# Mutating a nanobody at its interface with UbiE

The target is the ubiquinone/menaquinone biosynthesis C-methyltransferase UbiE.

Target sequence: MIKQRIVETNEGIQDGLTVVVFDRFAKGMRDKGWNNVDWFIDTGIKRGNILEIGPGPGYVGLEWLKRCPQATLTGCEISGEMIKLAEKNACDYGFESRARYLEGNCMHMPVPDASFDAVISNGSLHEWEDPGKVFHEINRVLKPGGQFCVADMRRDVNPVVKWMIYASTQPREIRPGFISSLNAAYTVKEISDVLSKSPLENVTVNKAFFGLLISGHKRLEA

Starting nanobody, numbered sequentially along the chain: EVQLLESGGGEVQPGGSLRLSCAASGFISDFSPLSWYRQAPGKQREWVSEILGVVYTEYAESVKGRFTISRDNAKNTLYLQMSSLRAEDTAVYYCAKLKSILYPDGPAHWGQGTLVTVKP

All structures and binding effects described here are computed, and none has been measured.

## CDR3 against target Ala208 and Phe209

The binder bearing L98R is predicted to stick to the target far worse than the parent sequence, the best design so far. In the binder's third complementarity-determining region (CDR3), Leu98 rests against target Ala208. The mutant cannot be placed reliably on the target, but a long, charged arginine is plausibly a poor partner for alanine's methyl group. Leu98 stays.

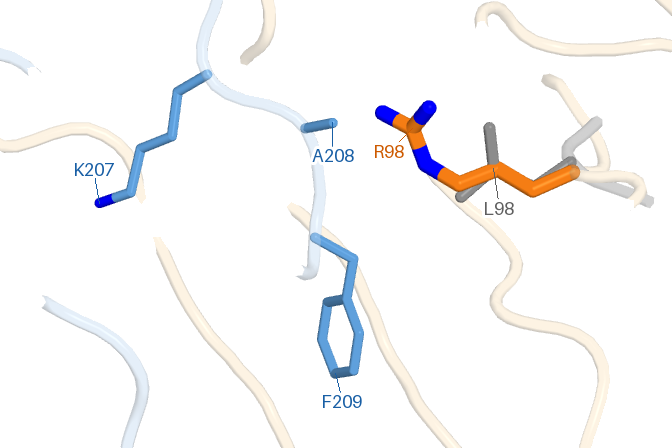
L98R beside target Lys207, Ala208 and Phe209, with the old side chain gray, the new one orange and target residues blue. Dashes in these pictures mark polar contacts in a single prediction; a bond that most other predictions lack is treated as absent in the text.

With I101V, predicted binding weakens sharply. Binder Ile101 lies against target Met164 and Phe209, both hydrophobic. Valine keeps the branched shape but is a carbon shorter, so it may fail to reach them, although the mutant has no dependable pose to confirm this. Ile101 is retained.

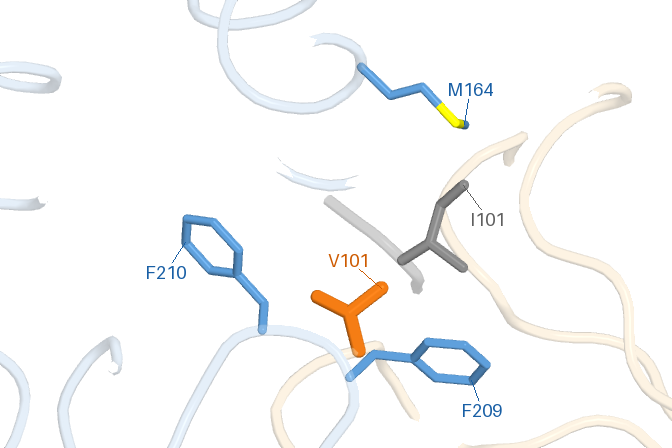
I101V with target Met164, Phe209 and Phe210.

## CDR3 along the target's Trp34 loop and nearby strands

The Y103R substitution greatly reduces computed affinity. Binder Tyr103 contacts target Met29, Trp34 and Asn35, and hydrogen-bonds to Asn122 and the Trp34 backbone. Where arginine would sit is uncertain, but its flexible, charged chain probably cannot reproduce the fit of a flat ring with a polar tip. The mutation is dropped.

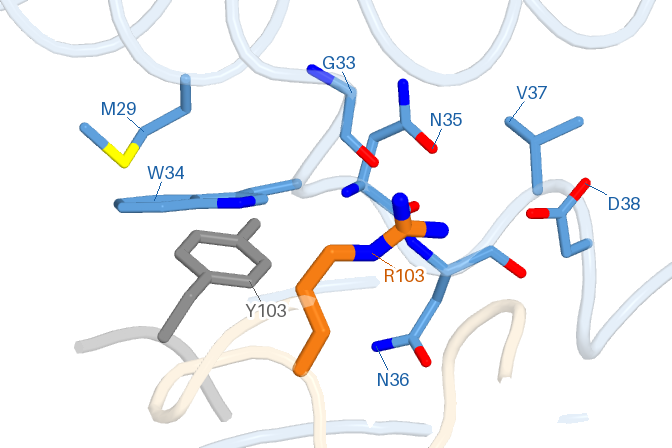
Y103R laid onto the parent's pose, near target Met29, Trp34, Asn35 and Asp38.

Should the binder carry K99Y, its affinity is expected to fall steeply. Binder Lys99 forms a salt bridge with target Asp38 and a hydrogen bond to the Gly33 backbone. No trustworthy pose emerges for the mutant, but neutral tyrosine cannot supply that charge pair, which may explain the loss. Lys99 remains.

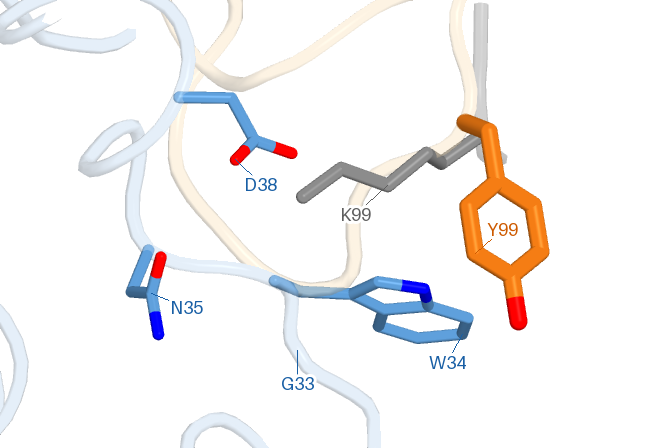
K99Y laid onto the parent's pose, near target Gly33, Trp34, Asn35 and Asp38.

The binder bearing Y103F is modelled as holding the target far less well than the parent sequence. Phenylalanine keeps the ring and removes only the hydroxyl, yet the binding mode becomes uncertain. One inference is that a bulky group near target Trp34 and Asn122 needs suitable hydrogen bonds to be accommodated. The parent sequence is unchanged.

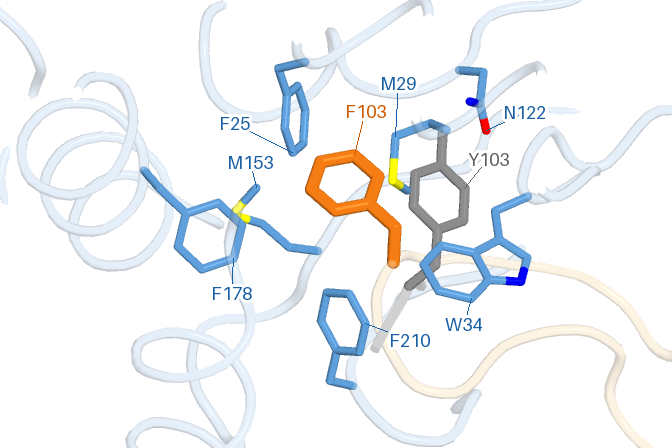
Y103F among target Met29, Trp34, Asn122, Met153 and Phe210.

With G106T, computed binding weakens. Binder Gly106 hydrogen-bonds through its backbone to target Asn36. Glycine takes little room and allows backbone angles that branched threonine resists, so the mutation may distort this part of CDR3, though the mutant's geometry is unresolved. Gly106 is kept.

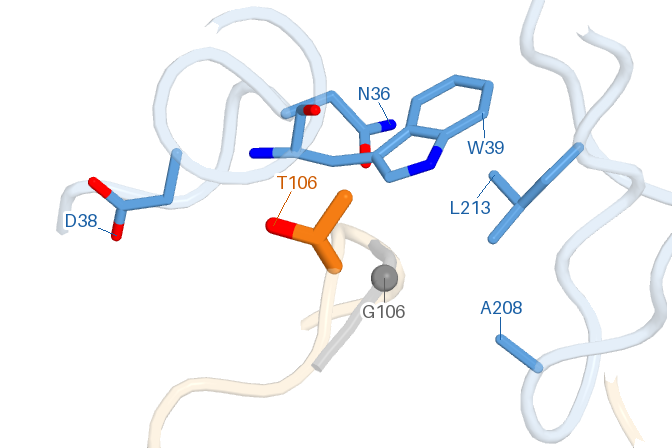
G106T laid onto the parent's pose, near target Asn36, Trp39 and Leu213.

The L98Y substitution sharply lowers predicted affinity. It replaces the binder leucine that touches target Ala208, and the resulting complex is too uncertain to read. Since uncharged tyrosine fares badly just as arginine does, size or shape may matter here as well as charge. Leucine again stays.

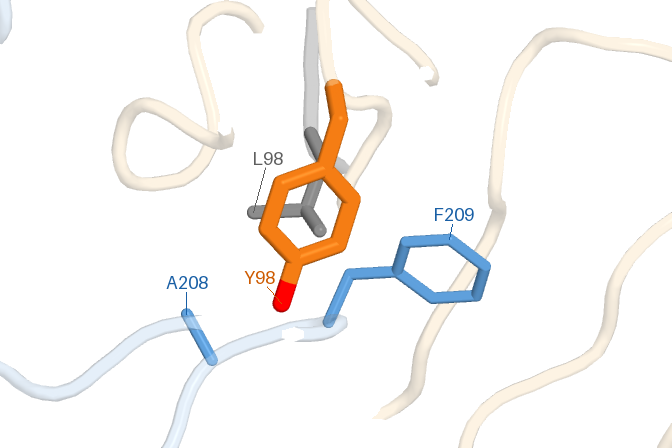
L98Y beside target Ala208 and Phe209.

Should the binder carry Y103S, its affinity is predicted to rise. Binder Ser103 still touches target Trp34 but gives up tyrosine's hydrogen bonds and its contacts with Met29 and Asn35. Elsewhere, binder Asp105 gains contact with target Trp34 and a hydrogen bond to the Asn35 backbone, and binder framework residue Tyr37 meets target Asn206. Binder Pro104 loses touch with target Asp152 and Met153.

A small residue may let CDR3 settle differently, whereas a large one perhaps fits only with tyrosine's particular bonds. That reading also accounts for arginine and phenylalanine. This mutant becomes the parent sequence.

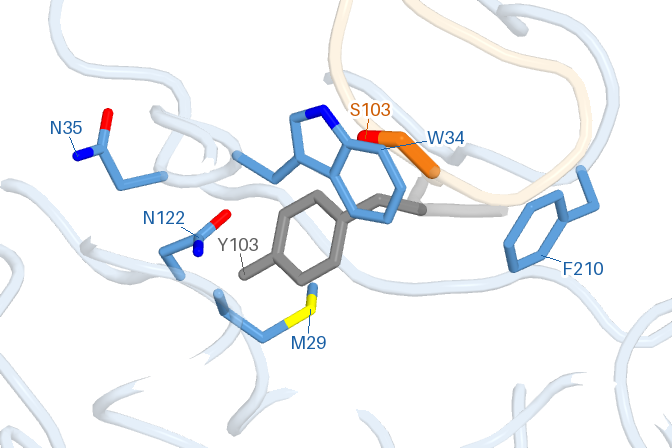
Y103S with target Met29, Trp34, Asn35 and Asn122.

## CDR3 between target Asn36 and the Phe210 region

The binder bearing P104Y is predicted to stick to the target far better than the parent sequence. In the parent, binder Pro104 touches only target Phe210. Tyr104 keeps that contact and extends to target Ala151, Asp152, Met153 and Gly211. It also hydrogen-bonds to the backbone of target Gly123, while its own backbone bonds to Asn36.

Further away, binder Leu52 in CDR2 gains target Met164 and binder Leu102 gains target Ile165, although binder Tyr37 leaves target Asn206. The ring probably fills space that proline leaves empty, with its hydroxyl securing the far end. P104Y joins Y103S in the parent sequence.

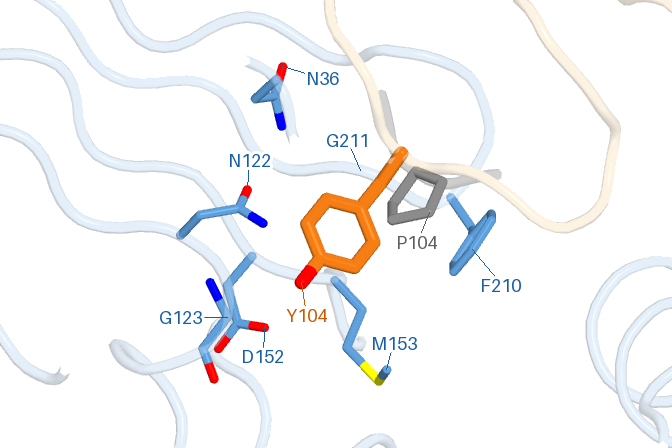
P104Y among target Asn36, Gly123, Asp152, Met153, Phe210 and Gly211.

With G106P, modelled binding declines. Binder Pro106 reaches target Trp39 and Leu213, and binder Tyr104 gains a hydrogen bond to target Asn122. However, proline has no backbone NH, and the bond to target Asn36 disappears.

The framework also loses hydrogen bonds, from binder Tyr37 to the target Lys207 backbone and from the binder Trp47 backbone to target Asn206. Binder Leu98 parts from target Ala208. The added packing apparently cannot repay these losses, and Gly106 stays.

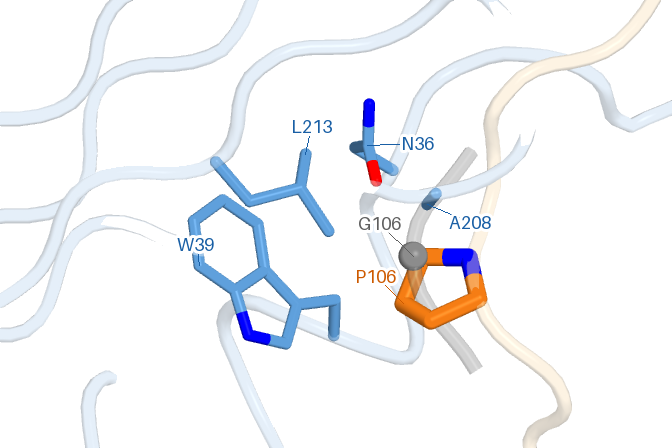
G106P with target Asn36, Trp39, Ala208 and Leu213.

The D105E substitution reduces predicted affinity. Binder Asp105 lies along target Trp34, Asn35 and Asn36, hydrogen-bonding to the backbone of both asparagines. Glutamate still touches Trp34 and Asn36 but makes neither bond.

Binder Lys99 also loses its salt bridge to target Asp38, binder Tyr104 its bond to target Gly123, and binder Leu98 its contact with target Ala208. Because the charge is unchanged, the extra methylene is the likely cause, perhaps by nudging CDR3 out of position. Asp105 is retained.

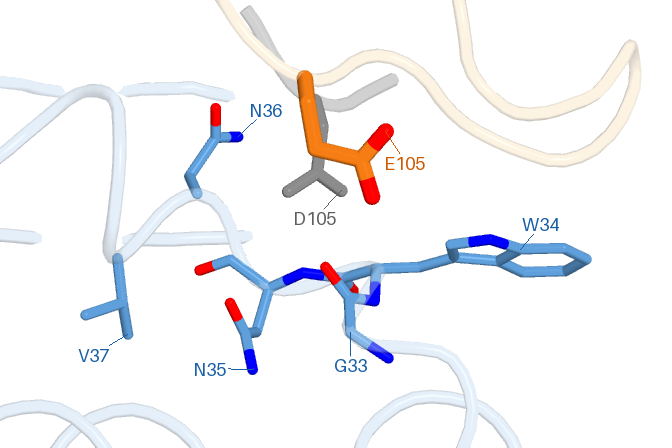
D105E beside target Trp34, Asn35 and Asn36.

Should the binder carry Y104K, its affinity is expected to drop a long way. Binder Lys104 still contacts target Asp152, Met153 and Phe210, but lacks tyrosine's contacts with Ala151 and Gly211 and its hydrogen bonds to Asn36 and Gly123. Binder Leu52 also loses target Met164.

No salt bridge appears despite the nearby aspartate, which suggests that this site rewards shape and hydrogen bonding more than positive charge. Tyr104 remains.

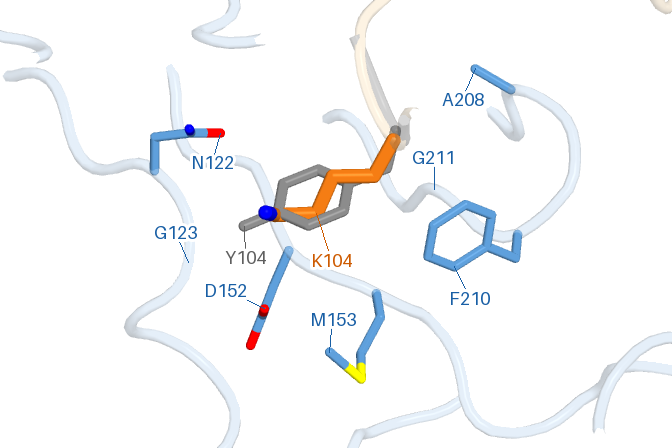
Y104K among target Gly123, Asp152, Met153, Phe210 and Gly211.

The binder bearing L98K is computed to grip the target far more weakly than the parent sequence. Binder Leu98 now touches both Ala208 and Phe209 of the target, while the lysine mutant yields no reliable arrangement. Lysine, arginine and tyrosine are all longer and more polar than leucine, which points to a snug, nonpolar site. The mutation is set aside.

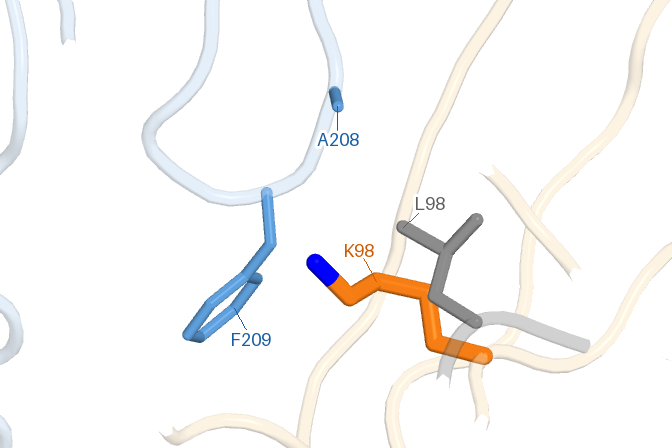
L98K beside target Ala208 and Phe209.

With G106H, predicted binding weakens greatly. Binder His106 preserves the backbone bond to target Asn36 and adds contacts with Trp39 and Leu213, while binder Phe31 meets target Met164. Against these gains, binder Lys99 loses its salt bridge to target Asp38.

The contacts alone do not clearly explain so large a decline. Taken with threonine and proline, the result suggests that added bulk here disturbs how the loop sits. Gly106 is kept.

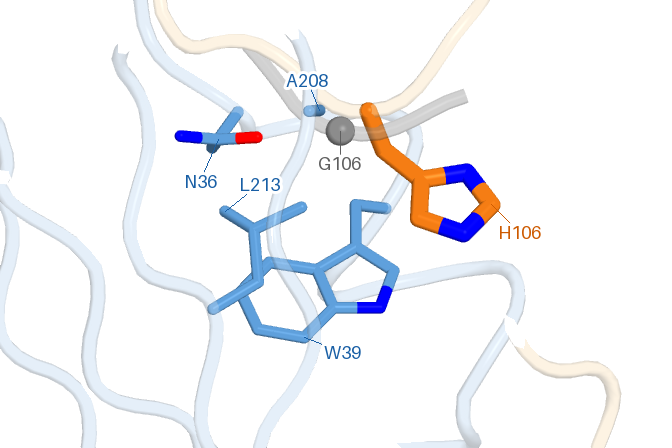
G106H with target Asn36, Trp39, Ala208 and Leu213.

## The whole interface

The best design overall carries Y103S and P104Y, and is predicted to bind far better than the starting nanobody, with a confidently modelled interface.

Final sequence: EVQLLESGGGEVQPGGSLRLSCAASGFISDFSPLSWYRQAPGKQREWVSEILGVVYTEYAESVKGRFTISRDNAKNTLYLQMSSLRAEDTAVYYCAKLKSILSYDGPAHWGQGTLVTVKP

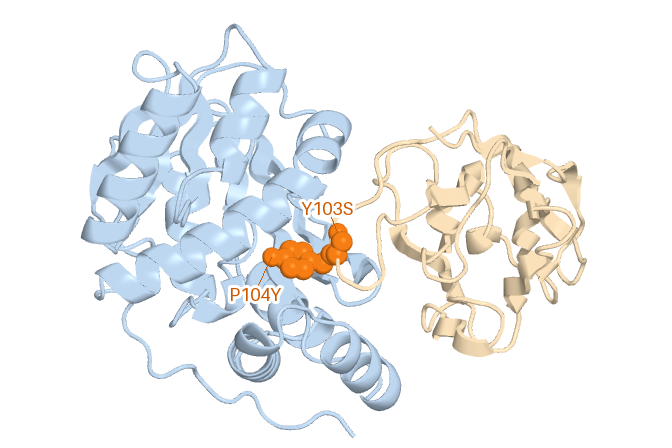
The final complex, with the target pale blue, the binder pale orange and the Y103S and P104Y side chains as orange spheres.

The predictions favor a CDR3 with a small serine at 103 beside target Trp34 and a tyrosine at 104 reaching target Gly123, Met153 and Phe210. Tyr104 is examined only alongside Ser103, so its benefit may depend on that neighbor.

They also favor closely fitting aliphatic side chains at binder Leu98 and Ile101, against the target's Ala208 and Phe209 patch. Along the target stretch from Gly33 to Asp38, they prefer a binder with a positive lysine at 99, a short aspartate at 105 and a glycine at 106.

Other binder contacts are present but untested by mutation. Pro33, Glu50, Leu52 and Tyr56 gather around target Phe209, Glu58 pairs with target Arg154 and Lys207, and the framework hydrogen-bonds to target Asp42, Asn206 and Lys207.

The predictions disfavor long or polar residues at binder position 98, shortening at 101, tyrosine at 99, arginine or phenylalanine at 103, lysine at 104, lengthening at 105 and added bulk at 106. Even a mutation that adds packing can lower predicted affinity, so each new contact is best weighed against the hydrogen bonds and salt bridges lost elsewhere.